The starting design was a 68-residue minibinder modelled with two helices lying against ThiS from Shewanella. Helix 1 ran across the target's loops to a short helix, while helix 2 rested mainly on its strands and a neighbouring loop.

Target sequence: MTQNKPEHTASETLINIMLNDEHISVSSDSNISGLLQQQGIAANSVALVRNGTVLPKSRWKETLCRTGDQFEVFALVAGG

Starting binder sequence: EEKMRLANRELMHLFRLTDAWDRLYGRVKREEEHEGRPDTAADIRRLQQLADQANASDRQFKRIIAMP

The predicted pose of the binder on its target:
């Protein structure tokens, strides 16, 4: 009958965040792990700073993105 | 050049600090879930020390990349 996804995705509210000086729209339900996945960033090879504070990766799944968050992602260059 | 070498060295230090934080945090959570007896004051202090060191490492990294 009614198949899959009803339009009742009320949690699909978009918010704006900054990632490395770029404006990114993500769902208001996105955690940091989801943000990195959306951006195609290999989460196991980066350091992340949120609003000036380093956030270790064990905190990423439990931390929701919030409007106006400023994230910086730093990756090691291979060979270093 | 020297600036980039210093920056890379500092970033590796930051990764080691966050890895240490993650390992300790994981152990603390596991002990809470299975033992239910958290004498966690020392672990909390150590987590705070690692977090402080990580934030200082981030600030140093940014100072290096801002060098002329």
């Amino acid at each position: 009958m009614t198949q899959n996804k009803p339009e009742h995705t009320a949690s699909e509210t978009l918010i704006n965040i900054m990632l490395n000086d770029e404006h990114i729209s993500v769902s208001s339900d996105s955690n940091i792990s989801g943000l990195l996945q959306q951006q195609g960033i290999a989460a196991n090879s980066v350091a992340l700073v949120r609003n000036g504070t380093v956030l270790p990766k064990s905190r990423w799944k439990e931390t929701l993105c919030r409007t106006g968050d400023q994230f910086e992602v730093f990756a090691l260059v291979a060979g270093g | 050049e020297e600036k980039m070498r210093l920056a890379n060295r500092e970033l590796m230090h930051l990764f080691r600090l966050t890895d240490a934080w993650d390992r300790l945090y994981g152990r603390v959570k596991r002990e809470e879930e299975h033992e239910g007896r958290p004498d966690t004051a020392a672990d909390i202090r150590r987590l705070q020390q690692l977090a402080d060191q990580a934030n200082a490492s981030d600030r140093q990294f940014k100072r290096i990349i801002a060098m002329p």

All structures and binding outcomes described here came from computation, and none was measured in an experiment. Each candidate carried one replacement in the binder and was compared with the baseline, the best design up to that point. A replacement was carried forward only where stated.

Tyr25Thr, in helix 1, had a strongly negative predicted effect. The tyrosine had rested against Ser58 and Arg59 of the target's helix, and with threonine the binder could not be placed reliably. The short, branched side chain probably lacked the reach to meet that helix.

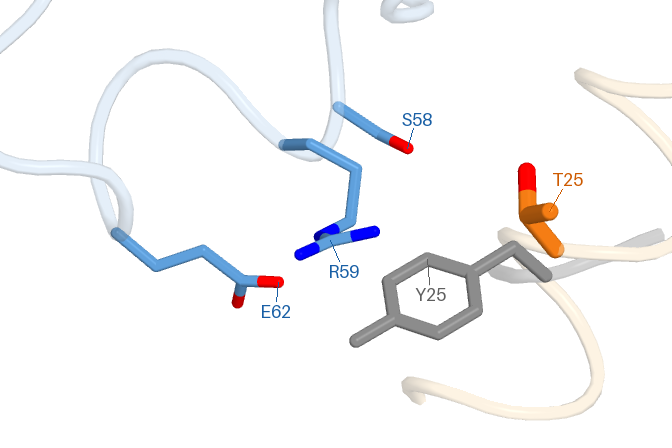
Tyr25Thr overlaid on the earlier design's pose, with the old side chain in gray, the new one in orange, and target Ser58, Arg59 and Glu62 in blue. Each close-up shows one of several predicted models, with close polar atoms joined by dashes; the text counts only contacts that most of the models share.

Phe61Leu, in helix 2, raised computed binding and gave the new baseline. Both side chains lay against target Phe74, but other contacts appeared: binder Asn8 hydrogen-bonded to the backbone of target Val77, binder Lys29 formed a salt bridge with target Glu62, and binder Ile65 reached target Phe74. The smaller leucine may have let the helices settle more closely.

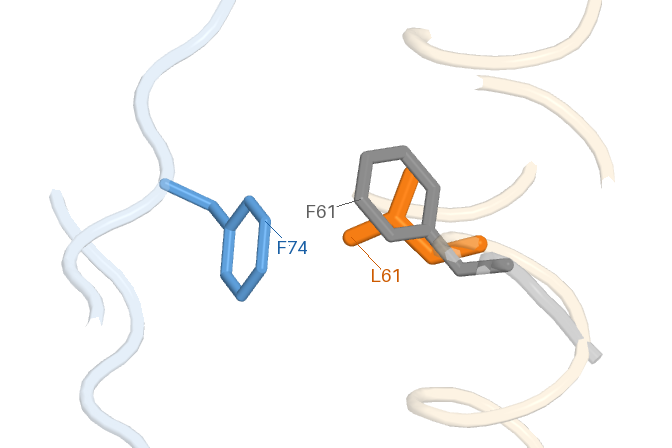
Phe61Leu beside target Phe74.

Ile65Leu, also in helix 2, left computed binding essentially unchanged. Leucine touched target Phe74 as isoleucine had, suggesting that either aliphatic shape suited the ring.

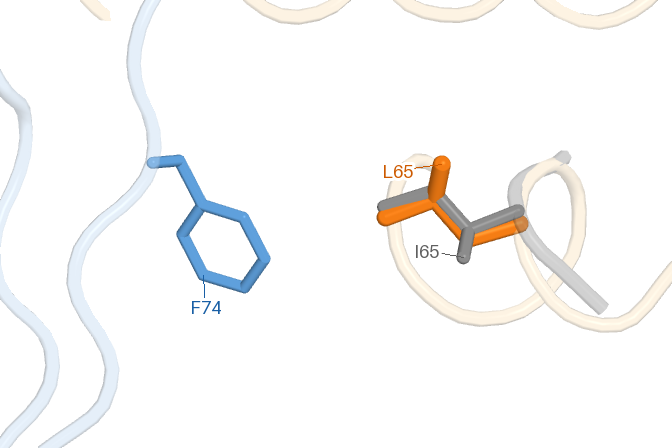
Ile65Leu with target Phe74.

With Asn55Val in helix 2, computed binding fell sharply. Asparagine had hydrogen-bonded to the backbone of target Val54, and the candidate had no dependable bound arrangement. Valine is similar in size but has a nonpolar side chain, so the missing bond was a likely cause.

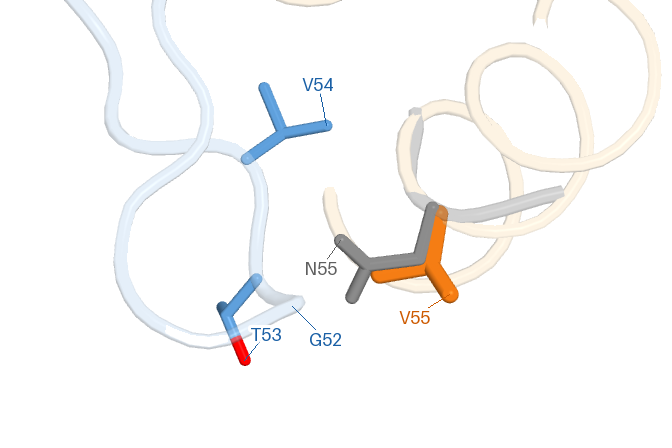
Asn55Val overlaid on the earlier pose, with target Gly52, Thr53 and Val54.

The predicted effect of Ile65Phe was strongly negative. The new ring still met target Phe74, but binder Lys62 lost its contact with that residue, and binder Asp58 shifted from target Val54 to Val49. Unlike leucine, phenylalanine may have been bulky enough to displace its neighbours.

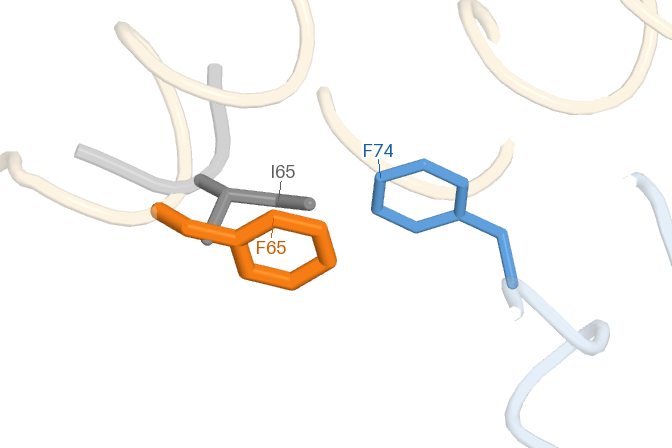
Ile65Phe next to target Phe74.

Leu14Val, in helix 1, lowered computed binding. Leucine had nestled against target Ala47 and Val54, which valine only grazed, and the salt bridge from binder Lys29 to target Glu62 disappeared. Valine, one carbon smaller, seemed too short to fill this hydrophobic spot.

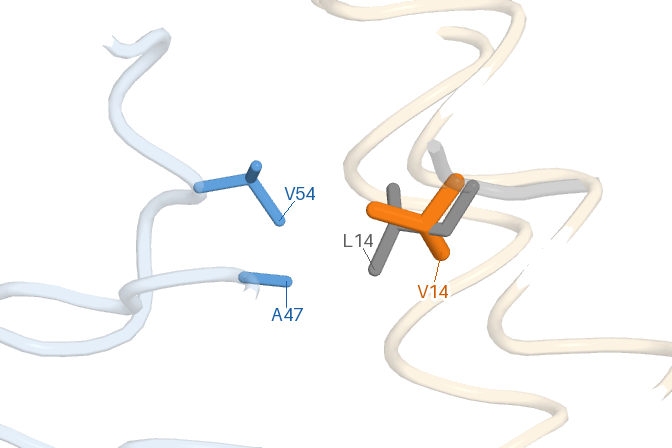
Leu14Val with target Ala47 and Val54.

Asn55Gly sent computed binding far down. With no side chain to bond to the backbone of target Val54, the candidate had no convincing placement. Glycine's flexibility may also have weakened helix 2, although the lost bond was the feature it shared with valine.

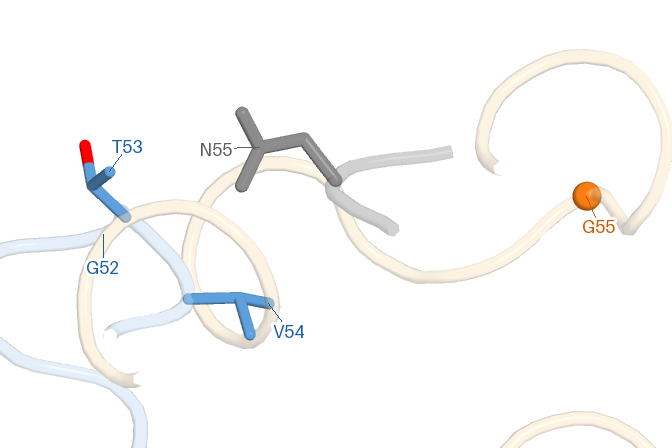
Asn55Gly overlaid on the earlier pose, with target Gly52, Thr53 and Val54.

Asp22Pro, in helix 1, had a large negative predicted effect. Aspartate had sat against target Pro56, Lys57 and Ser58, hydrogen-bonding to the backbone of the latter two and to the serine side chain. No reliable complex emerged with proline, which cannot make those bonds and may also have distorted the binder's helix.

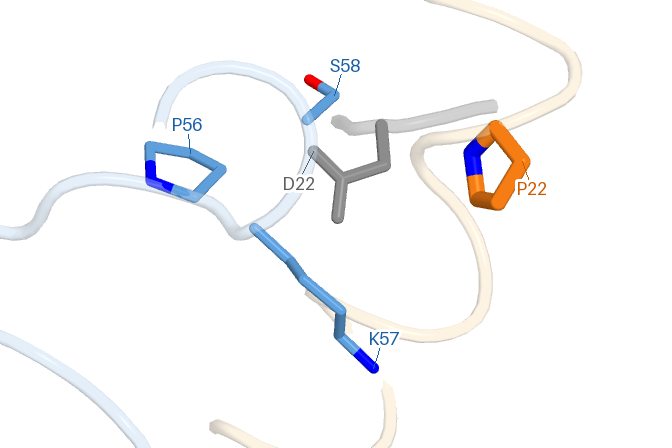
Asp22Pro overlaid on the earlier pose, with target Pro56, Lys57 and Ser58.

Computed binding went down with Tyr25Glu. In the baseline, tyrosine leaned on target Arg59 and hydrogen-bonded to target Glu62. Glutamate instead made a salt bridge with that arginine and a hydrogen bond to target Ser58, while binder Trp21 traded target Arg59 for Val54. These polar contacts may explain why glutamate fared better than threonine, yet they apparently did not make up for the ring.

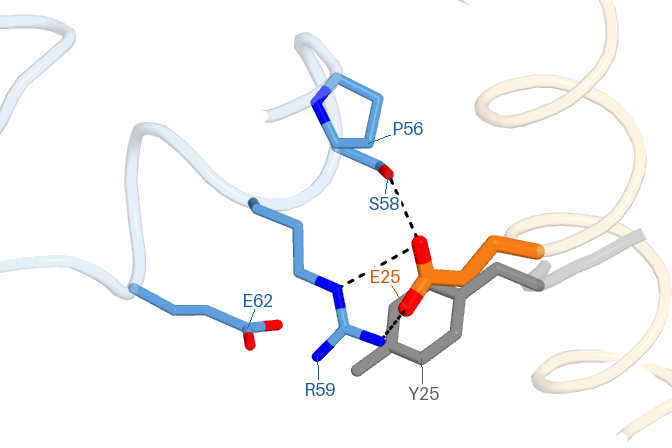
Tyr25Glu among target Pro56, Ser58, Arg59 and Glu62.

For Asn55Ser, the predicted effect was strongly negative, and the binder's position became uncertain. Serine can form hydrogen bonds, but it was probably too short to reproduce the asparagine's link to the backbone of target Val54. Polarity alone did not appear sufficient.

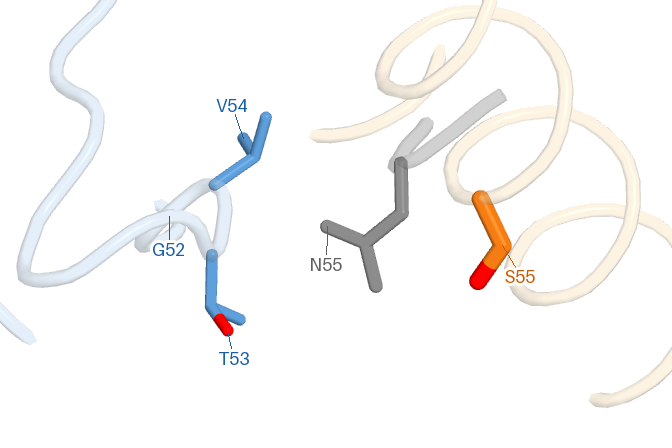
Asn55Ser overlaid on the earlier pose, with target Gly52, Thr53 and Val54.

Asn8Ala, in helix 1, reduced computed binding steeply. Asparagine had touched target Leu76 and bonded to the backbone of target Val77, whereas alanine made no lasting contact. Binder Met4 also left that valine, and binder Tyr25 lost its bond to target Glu62. The asparagine likely helped pin down the target's C-terminal tail.

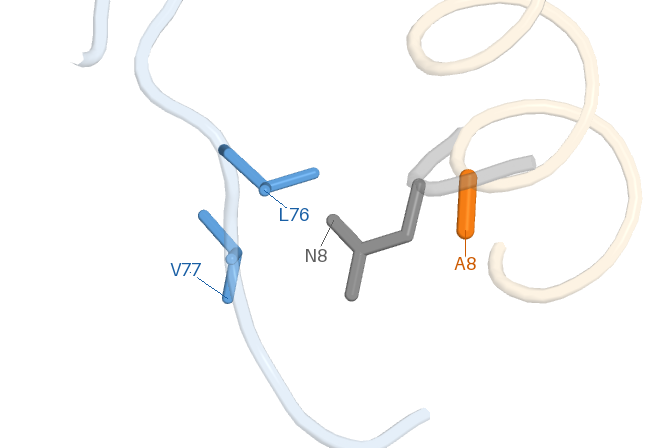
Asn8Ala beside target Leu76 and Val77.

Met12Ala, one turn along helix 1, had a strongly negative predicted effect. Methionine had pressed against target Leu76, which alanine scarcely reached. Since no other contact changed, the loss of hydrophobic cover over that leucine was the most plausible explanation.

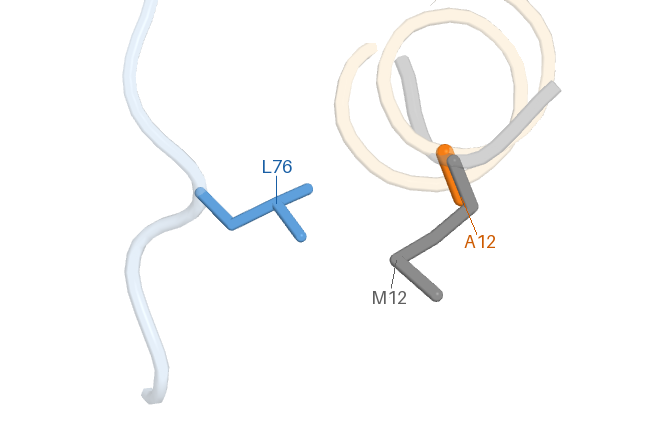
Met12Ala with target Leu76.

Glu1Ser, at the binder's N-terminus, had a positive predicted effect and joined the baseline. Glutamate had made no persistent contact, and serine only brushed target Gly79, so the contacts did not explain the gain.

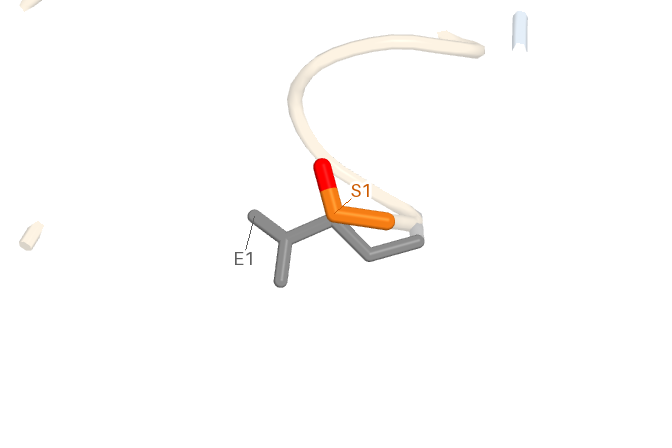
Glu1Ser, with no target residue close enough to be drawn.

With Asp58Tyr in helix 2, computed binding went up, and this candidate became the baseline. Aspartate had touched target Val54 while holding its negative charge near target Glu72. Tyrosine spread across target Val49, Gly52, Val54, Glu72 and Phe74 and hydrogen-bonded to the glutamate, against which binder Lys62 now also packed. Both the relief of charge repulsion and the broader coverage may have contributed.

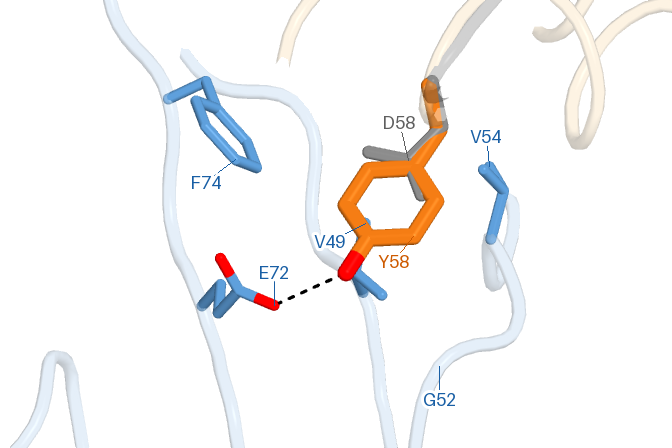
Asp58Tyr among target Val49, Gly52, Val54, Glu72 and Phe74.

The predicted effect of Arg9Ala, in helix 1, was neutral. Neither residue engaged the target steadily, and although binder Lys62 no longer packed against target Glu72, this carried no evident cost.

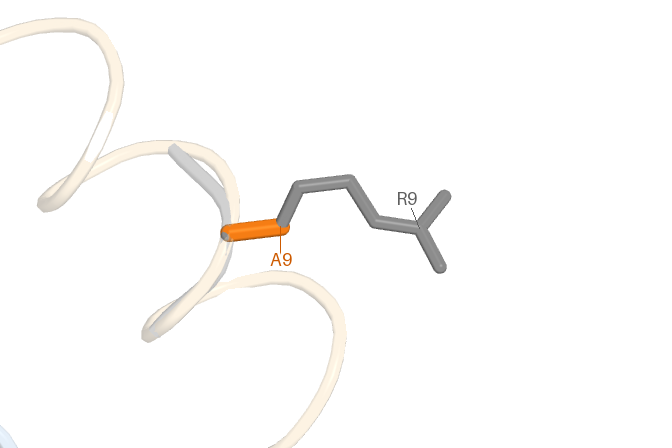
Arg9Ala, with no target residue near enough to be shown.

Asp22Phe caused a large drop in computed binding. The baseline aspartate had bonded to both the backbone and the side chain of target Ser58, and the candidate could not be positioned with confidence. A bulky nonpolar ring was presumably a poor match for the hydrogen-bond donors at the start of the target's helix.

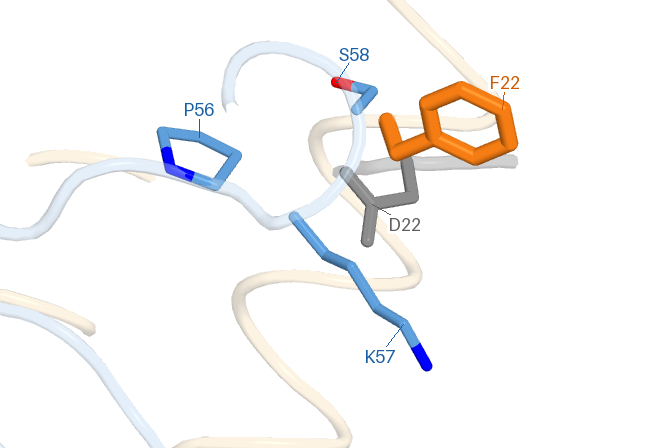
Asp22Phe overlaid on the earlier pose, with target Pro56, Lys57 and Ser58.

Computed binding stayed about level with Arg5Tyr in helix 1. Arginine had touched Gly80 at the target's C-terminus, while tyrosine found no regular partner, implying that this peripheral contact mattered little.

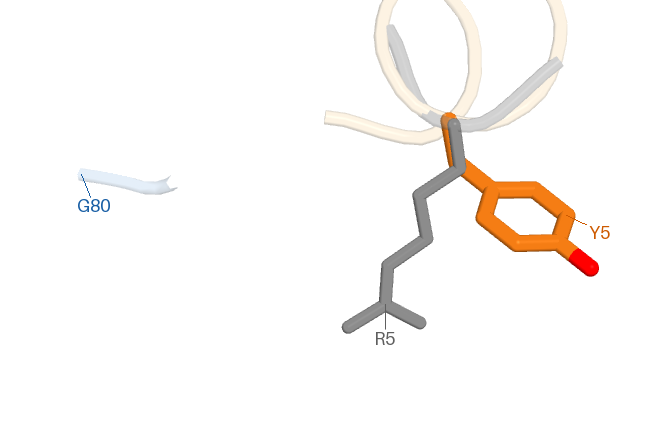
Arg5Tyr with target Gly80.

Asp22Ile was strongly negative in its predicted effect. Isoleucine lay against target Pro56, Lys57 and Ser58 but made none of the aspartate's hydrogen bonds. Binder Trp21 and Tyr25 both lost target Arg59, and the tyrosine's bond to target Glu62 also broke. As with proline and phenylalanine, the result suggested that this site depended on hydrogen bonding.

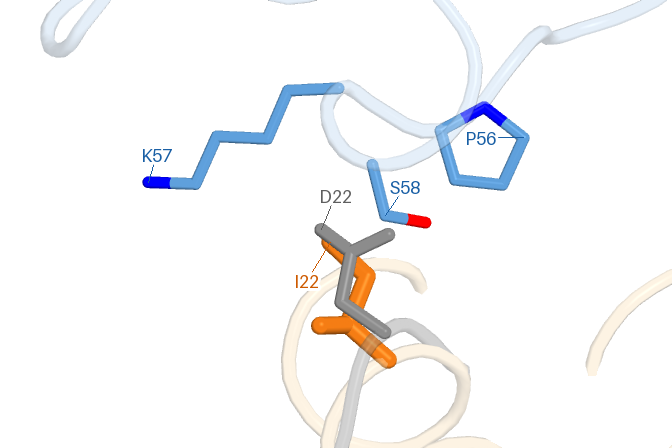
Asp22Ile beside target Pro56, Lys57 and Ser58.

Leu11Ile, in helix 1, made no appreciable difference to computed binding. Both isomers contacted target Phe74, Ala75 and Leu76, so this hydrophobic patch appeared to tolerate a change in branching.

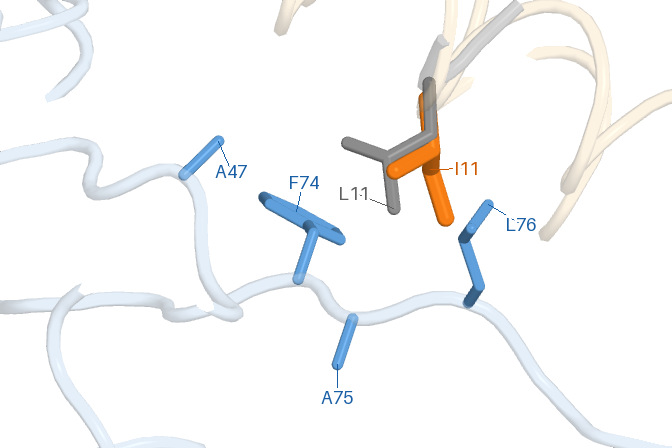
Leu11Ile with target Ala47, Phe74, Ala75 and Leu76.

The best design overall combined Glu1Ser, Asp58Tyr and Phe61Leu. Its computed binding was far above that of the starting design, and its interface was predicted with confidence.

Final binder sequence: SEKMRLANRELMHLFRLTDAWDRLYGRVKREEEHEGRPDTAADIRRLQQLADQANASYRQLKRIIAMP

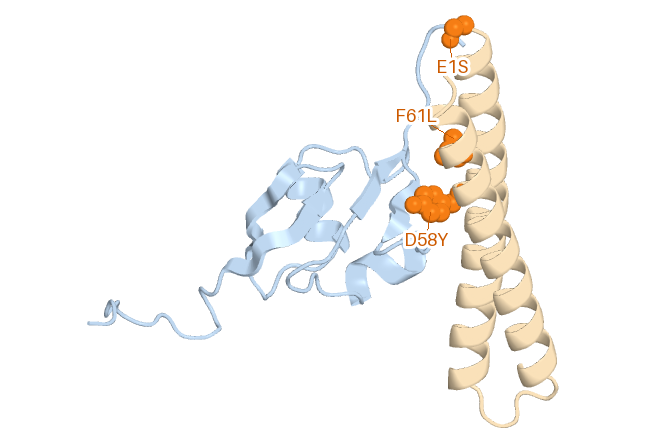
The final complex, with the target in pale blue, the binder in pale orange and the side chains that differ from the start as orange spheres.

Taken together, the predictions favored a binder that anchored itself to the target's backbone through three polar side chains: Asn8 to target Val77, Asp22 to target Ser58, and Asn55 to target Val54. Every replacement tried at these positions lowered computed binding sharply.

Between those anchors, the predictions favored hydrophobic side chains of matched size. On helix 1, these were Met12 over target Leu76, Leu14 against target Ala47 and Val54, and leucine or isoleucine at position 11. On helix 2, target Phe74 was best served by leucine at position 61 and isoleucine or leucine at 65. Tyrosine was preferred at binder positions 25 and 58, where it combined ring packing with a hydrogen bond to a target glutamate. Binder Phe15, Thr18, Trp21 and Lys62 were among the other interface residues, but were never varied.

The predictions disfavored shortening the side chains at binder positions 12, 14 and 25, placing phenylalanine at 61 or 65, and using an acidic residue at 25 or at 58, beside target Glu72.